User: A binder must trade the water around a protein's backbone and side chains for contacts of its own. How can a 63-residue minibinder do that on this Pseudomonas SDR family NAD(P)-dependent oxidoreductase?

The target: MPLLTTQAAARVMEAGSAIVNISSGMAHSPYPQVHVYCATKGAVNTLTRSLAMELGPRGIRVIGIAPGLVHTEGNAESAQGMDEFFIAKTPLGRVGKPADIAGAVAFAVSNDSAWVTGSTLDVAGGMIF

The starting binder: MSRRIESFSLIVPPEGETEWYPLPAPPGVSPEELRRYISEITGLEVEAEERDGRLYVRFRRRQ

Predicted starting complex, target first:
């Protein structure tokens, strides 16, 4: 479970570290799995806030990242059938790429986000459920 | 879909890398597959190793 793994690892972490909780992306969900996606994102949001409360006094930030539909090397075939549906619901008009998520991760672990903890960033091109 | 990697947590230190820690992964996922997927989606430098049937990782910031 993500919570248990994070707690065990926190014992070896130092001040200035960042924990990034990445929820499952929508690429593994056939239509109509939107409810599962929303529930998973909600769970990550809750864990992120709770861990941030616990670990903040140690100088450790906790940030969530909720990817939308992203084409990776490992899921290209499974995502093909749903592209048109998700693109139509995406304000930025395209499926995501790994680099789109990587940019958010870079921000989350950088000093540019030093005051960001306990919240989750949707990285989905504007697609919101 | 049998190889779906679920949600996961990264620990990224301010400098260097952490000690190794276990990361849950679906059965049949090799350390190289795990490293490649996580490196691709996060843009971080990641090392992965199998120890006693469990996958272990550690991360380094690129900046």
């Amino acid at each position: 479970m993500p919570l248990l793994t994070t707690q065990a690892a926190a014992r070896v972490m130092e001040a200035g570290s960042a924990i990034v909780n990445i929820s499952s992306g929508m690429a593994h969900s056939p239509y109509p799995q939107v409810h599962v996606y929303c529930a998973t994102k909600g769970a990550v949001n809750t864990l992120t806030r709770s861990l941030a409360m616990e670990l903040g006094p140690r100088g450790i930030r906790v940030i969530g990242i909720a990817p939308g539909l992203v084409h990776t090397e490992g899921n290209a075939e499974s995502a093909q059938g749903m592209d048109e549906f998700f693109i139509a619901k995406t304000p930025l008009g395209r499926v995501g790429k790994p680099a789109d998520i990587a940019g958010a991760v870079a921000f989350a672990v950088s000093n540019d986000s030093a005051w960001v903890t306990g919240s989750t960033l949707d990285v989905a091109g504007g697609m919101i459920f | 879909m049998s190889r779906r990697i679920e949600s996961f947590s990264l620990i990224v230190p301010p400098e260097g890398e952490t000690e190794w820690y276990p990361l849950p992964a679906p059965p049949g996922v090799s350390p190289e597959e795990l490293r490649r997927y996580i490196s691709e989606i996060t843009g971080l430098e990641v090392e992965a190793e199998e120890r006693d049937g469990r996958l272990y990782v550690r991360f380094r910031r690129r900046q």

Advisor: In general, buried polar groups need hydrogen-bond partners, and nonpolar ones need a close fit. Every structure and change in binding discussed here is computed, not measured.

User: Imagine the starting binder with I11E/V12T. How would its affinity compare?

Advisor: Far lower, by prediction. In the binder's first strand, I11 rests against target A9 and M13, while V12 touches target V109 and pairs its backbone with target A18. The variant has no reliable placement, plausibly because polar side chains suit these nonpolar neighbours poorly. The start remains the current lead.

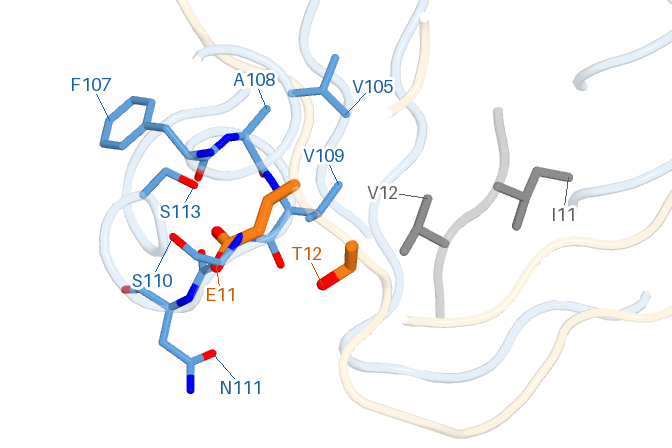
I11E/V12T near target V105, A108 and V109, with old side chains gray, new ones orange and target residues blue. The close-ups each come from a single predicted structure, whose polar contacts are dashed; the text follows the consensus of the predictions, so the two can differ.

User: Is T42F/R61W an upgrade or a downgrade?

Advisor: Neither; a predicted sideways move, so it is not kept. In the binder's first helix, T42 touches target V105, whereas F42 reaches target I22, P67 and I101. At loop position 61, tryptophan still meets target V109 but lacks arginine's hydrogen bond to that backbone. Gains and losses may cancel.

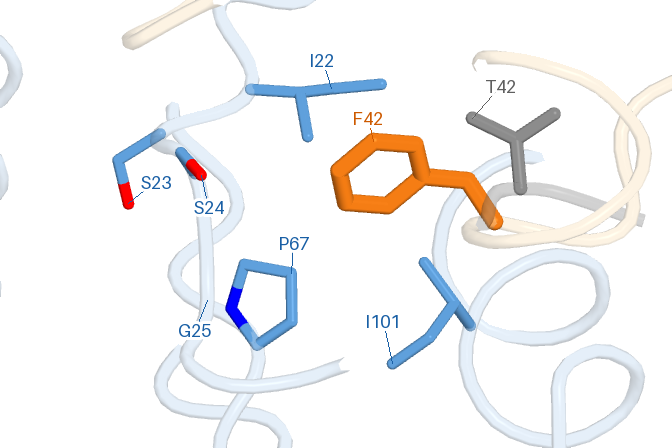
T42F with target I22, P67 and I101.

User: Does L10K/I11A make it a weaker binder?

Advisor: Yes, far weaker in the prediction. Binder L10 lies against target V20 and I22 and pairs its backbone with V20. Lysine would bring charge there, while alanine shortens the reach toward target A9 and M13. Either could explain why no dependable pose emerges.

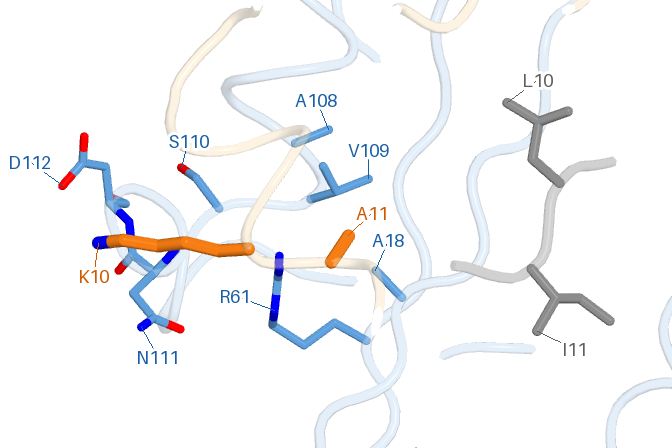
L10K/I11A with target A18, A108 and V109.

User: How would affinity compare with R4P/F8P?

Advisor: It is expected to be far lower. Binder loop residue R4 touches target H28, and strand residue F8 meets target I22 through both packing and a backbone hydrogen bond. Proline has no amide hydrogen and fits strands badly, which may be why the variant finds no convincing position.

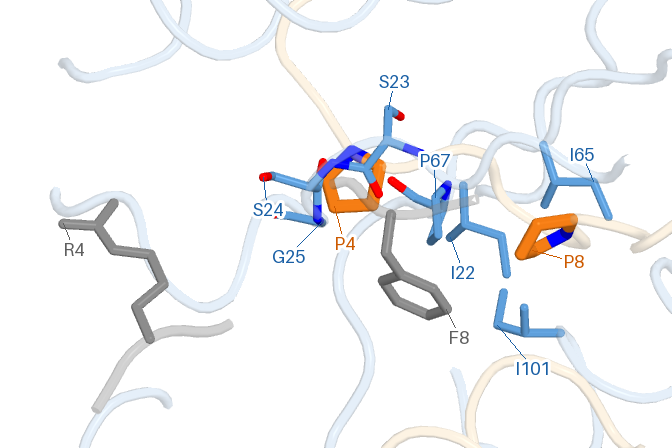
R4P/F8P with target I22, S23 and S24.

User: Is I11L/P14A an upgrade or a downgrade?

Advisor: A predicted upgrade, and it becomes the current lead. L11 keeps target A9 and M13 and adds I19. In the following loop, A14 keeps target G16, gives up proline's packing against target E14 and S17, and makes a backbone hydrogen bond to S17. Better nonpolar fit and a freer backbone could both contribute.

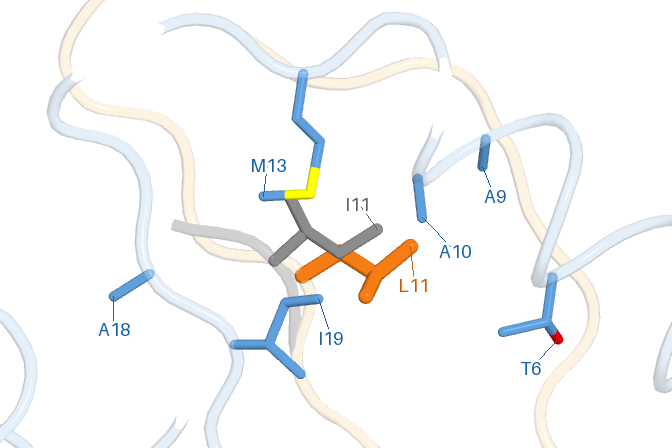
I11L with target A9, M13 and I19.

User: Does V12K/R54V weaken binding?

Advisor: Yes, modelled binding is far weaker, with no trustworthy pose. Lysine puts a charge where binder V12 meets target V109. Binder R54, in the third strand, has no lasting target contact, so V12K is the likelier cause, though this round cannot separate them.

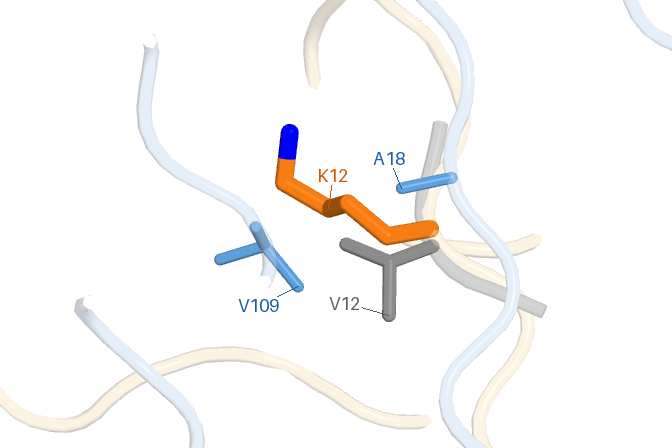
V12K with target A18 and V109.

User: Imagine the current lead with L11V/A14P. How does affinity compare?

Advisor: Predicted affinity is lower. The shorter V11 retains target M13 but loses A9 and I19. P14 recovers its earlier packing but forfeits the hydrogen bond to target S17. These losses plausibly account for the decline, and the lead keeps L11 and A14.

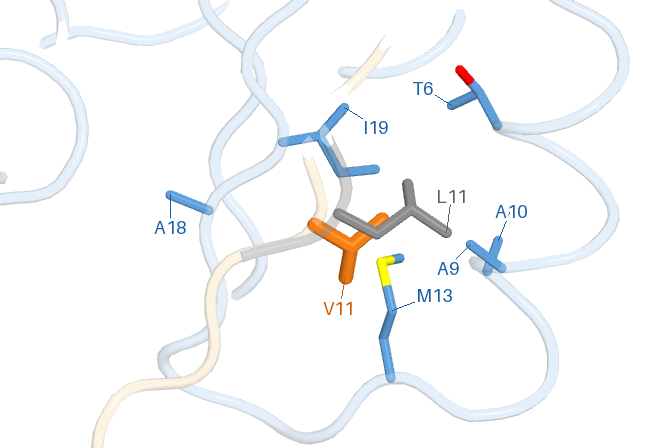
L11V with target A9, M13 and I19.

User: Upgrade or downgrade for M1L/R54F?

Advisor: Neither; computed binding is about the same, and the lead stands. The binder's terminal M1 touches target H28 and leucine does not, suggesting that contact is dispensable. Neither side chain at position 54 steadily engages the target.

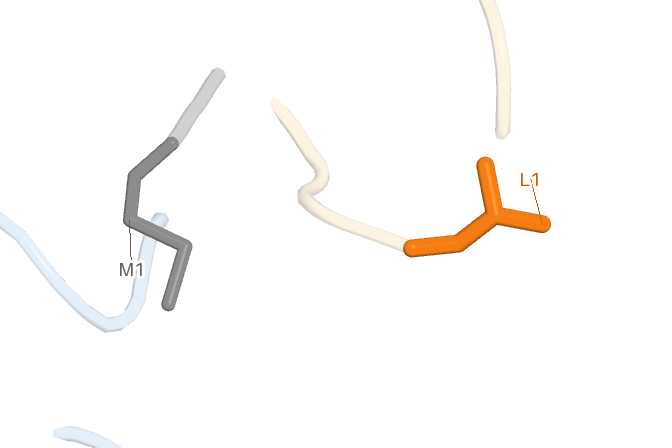
M1L, with no target residue close enough to draw.

User: Does S7F/P24D make the binder weaker?

Advisor: No, stronger by prediction, and both substitutions are carried forward. In the first strand, S7 touches target S23 and hydrogen-bonds to the backbone of target S24. F7 gives up that bond but extends to V44 and L47 on a target helix, while binder E6 gains a backbone bond to S24. Loop position 24 goes from no steady contact to grazing target P2. Burial of the ring seems the likelier benefit, but it is not isolated.

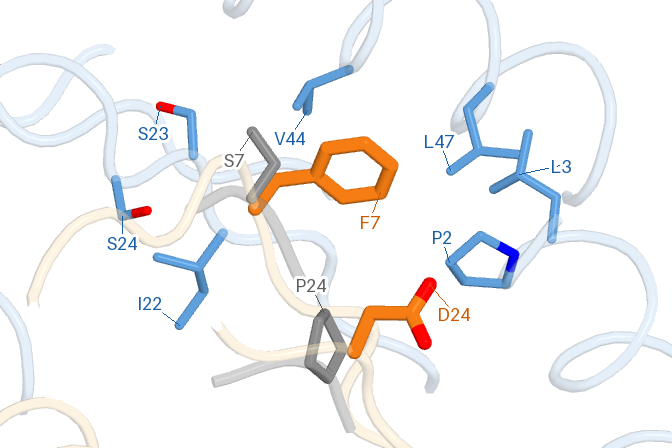
S7F/P24D with target P2, S23, V44 and L47.

User: How would affinity compare with A14D/Y37R?

Advisor: It is modelled as far lower, without a reliable pose. Binder A14 sits against target G16 and S17, where aspartate may be hard to accommodate. Helix residue Y37 hydrogen-bonds to target H28 and lies against it and T72, a fit that flexible, charged arginine may not reproduce.

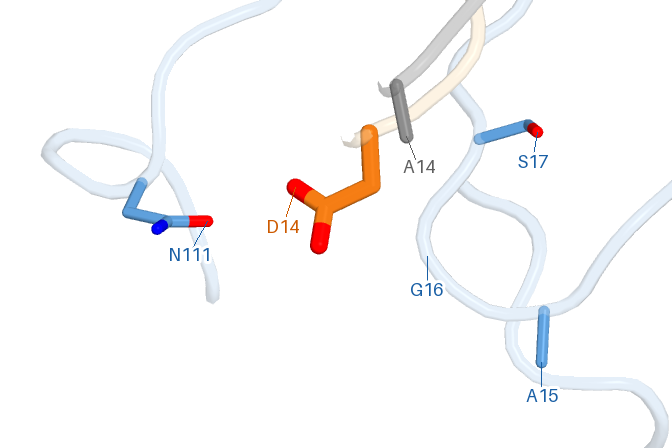
A14D with target A15, G16 and S17.

User: Is S9A/I41A a step up or down?

Advisor: A large predicted step down, and the binder shifts. Strand position 9 loses its hydrogen bond to target N21, since alanine has no hydroxyl. Helix position 41 still touches target A102 but loses its backbone bond there and its contact with target I22. Both losses could loosen the fit.

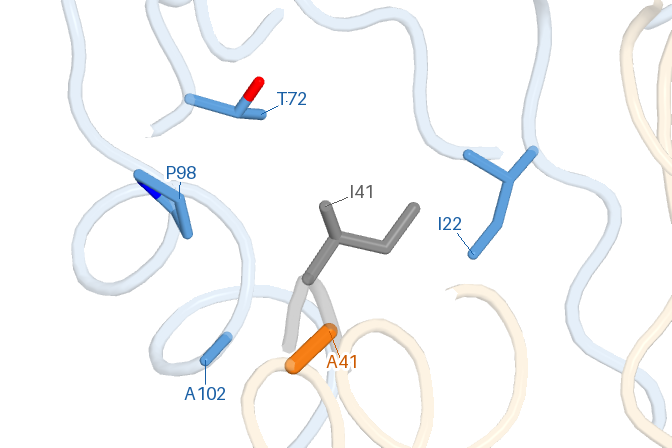
I41A with target I22, P98 and A102.

User: Does A14M/R54V weaken binding?

Advisor: Yes, it is predicted to be weaker. M14 keeps alanine's contact with target G16 and backbone bond to target S17, and position 54 still has no steady partner. The contacts do not explain this result.

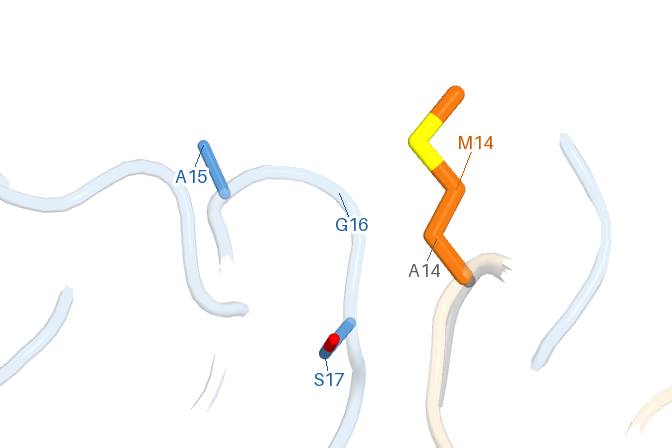
A14M with target A15, G16 and S17.

User: Picture Y21V/E40D on the current lead. What happens to affinity?

Advisor: Computed affinity falls sharply, and no pose is dependable. Binder loop residue Y21 touches target A9. Helix residue E40 meets target T72 and P98 and hydrogen-bonds to the backbone of target E73, despite their like charges. Both replacements are shorter and may not reach these partners.

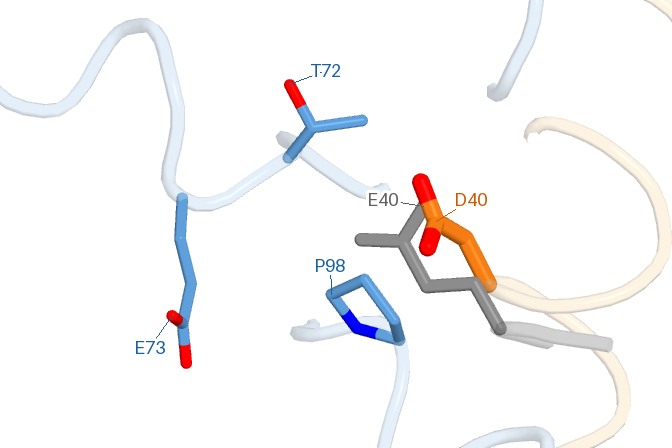
E40D with target T72, E73 and P98.

User: Is A14P/I41E an upgrade or a downgrade?

Advisor: A large predicted downgrade, with no settled placement. Proline replaces the alanine that bonds to target S17, and glutamate brings charge where I41 meets target I22. The starting binder docks with P14, which suggests I41E does more of the damage.

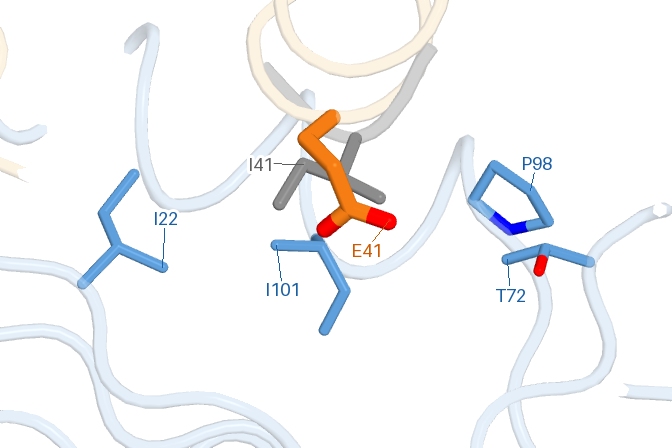
I41E with target I22, P98 and I101.

User: Does F59M/R62P make it weaker?

Advisor: No, predicted binding is stronger, and this becomes the current lead. Neither position 59, in the third strand, nor loop position 62 steadily touches the target before or after. Elsewhere, binder F8 gains target S24, V29 gains target M26, and Y37 bonds to the backbone of target G25, while E6 loses its bond to target S24 and L10 its packing against target V20. The binder may settle differently, but no direct contact explains the gain.

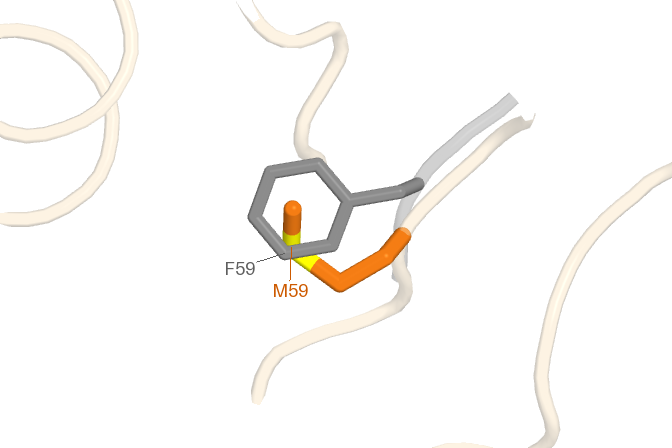
F59M, with no target residue close enough to draw.

User: How would affinity compare with L44V/Y56R?

Advisor: Far lower, as modelled. Loop position 44 still touches target V105, while third-strand position 56 loses only a glancing contact with target P2 and L3. Yet the binder shifts, losing the V29 contact with target M26 and the Y37 bond to target G25. The local changes explain little, so the binder's own packing may be disturbed.

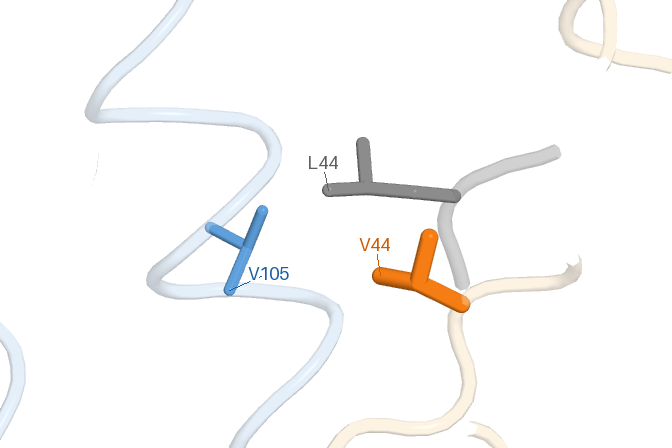
L44V with target V105.

User: Upgrade or downgrade for Y21F/I41K?

Advisor: A large downgrade in predicted binding. F21 keeps target A9 and adds T5 and T6. In the lead, I41 nestles against target V70 and I101 and shares a backbone bond with target A102; K41 only skims that area, and the binder moves. Charge on a nonpolar patch is a plausible cause.

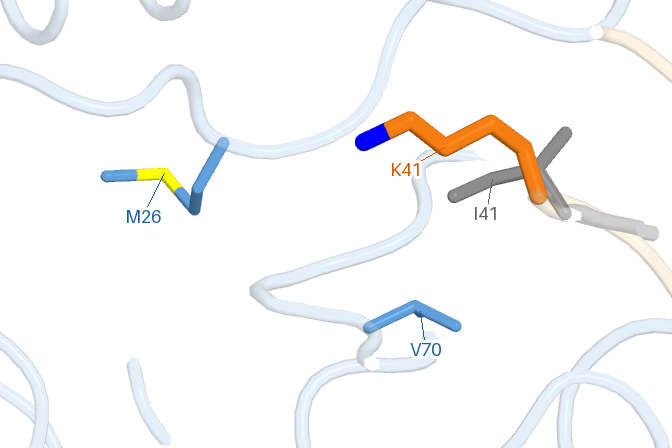
I41K with target M26 and V70.

User: Does A14P/W20F weaken binding?

Advisor: Yes, the prediction is weaker. P14 again trades the bond to target S17 for packing along that loop, and binder loop position 20 loses a faint touch on target L3. The pose shifts too. This fits a preference for alanine at 14, although W20F may contribute.

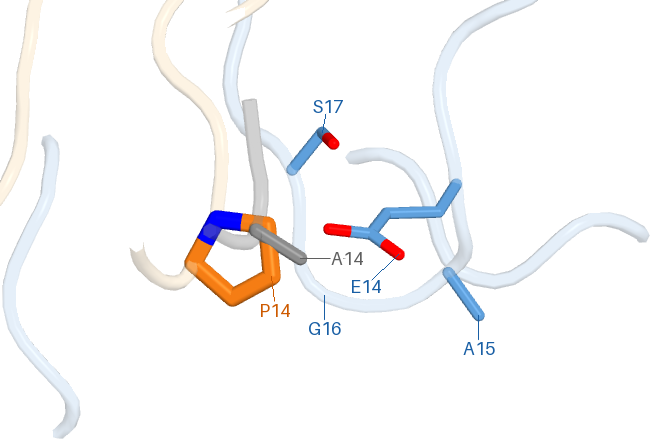
A14P with target E14, G16 and S17.

User: Imagine E40K/L44R. How would affinity compare?

Advisor: It is expected to be far lower, so the lead stands. K40 forms a salt bridge with target E73 but loses glutamate's bond to that backbone and its contacts with target T72 and P98. R44 loses leucine's contact with target V105, and the binder shifts. An attractive charge pair apparently cannot repay those losses.

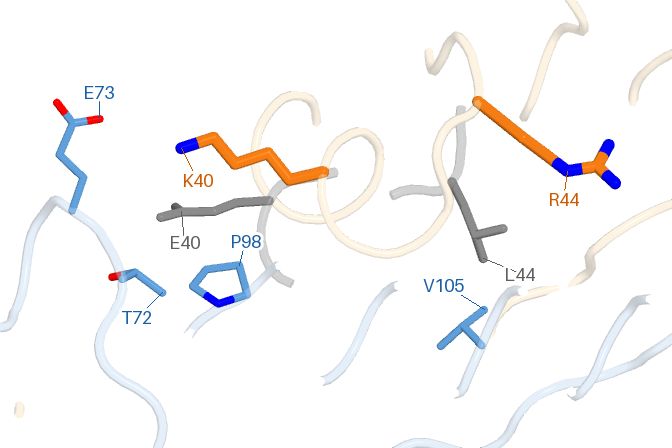
E40K/L44R with target T72, E73, P98 and V105.

User: Which design comes out best overall?

Advisor: The one carrying S7F/I11L/P14A/P24D/F59M/R62P. It is predicted to bind far better than the start, with a confidently modelled interface.

Its sequence: MSRRIEFFSLLVPAEGETEWYPLDAPPGVSPEELRRYISEITGLEVEAEERDGRLYVRMRRPQ

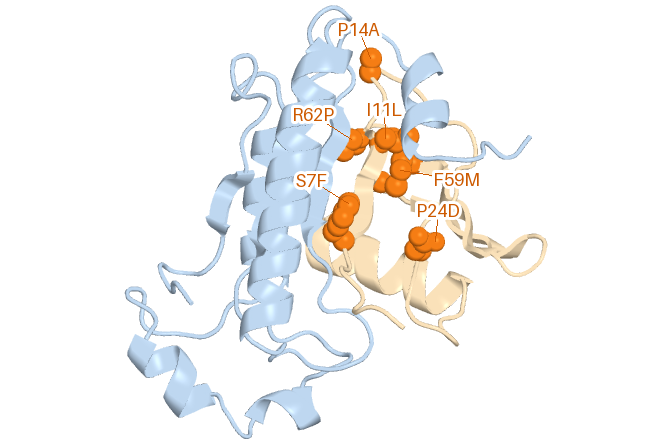
The final complex, with the target pale blue, the binder pale orange and side chains that differ from the start as orange spheres.

User: What does this target want from a binder?

Advisor: The predictions favor a strand whose backbone, at binder positions 8, 10 and 12, pairs with target I22, V20 and A18. Its side chains are mostly nonpolar: F7 against target A43, V44 and L47, F8 and L10 against target I22, L11 against target A9, M13 and I19, and V12 against target V109. Binder S9 offers a hydroxyl to target N21, and a small A14 bonds to target S17.

Alongside the strand, they favor binder Y37 by target G25 and M26, E40 reaching the backbone of target E73, and nonpolar I41 and L44 on target V70, I101 and V105.

Because substitutions come in pairs, these individual preferences are inferences. The predictions argue against charge at binder positions 10, 11, 12, 41 and 44, proline at 8 or 14, and shorter side chains at 9, 11, 40 and 41.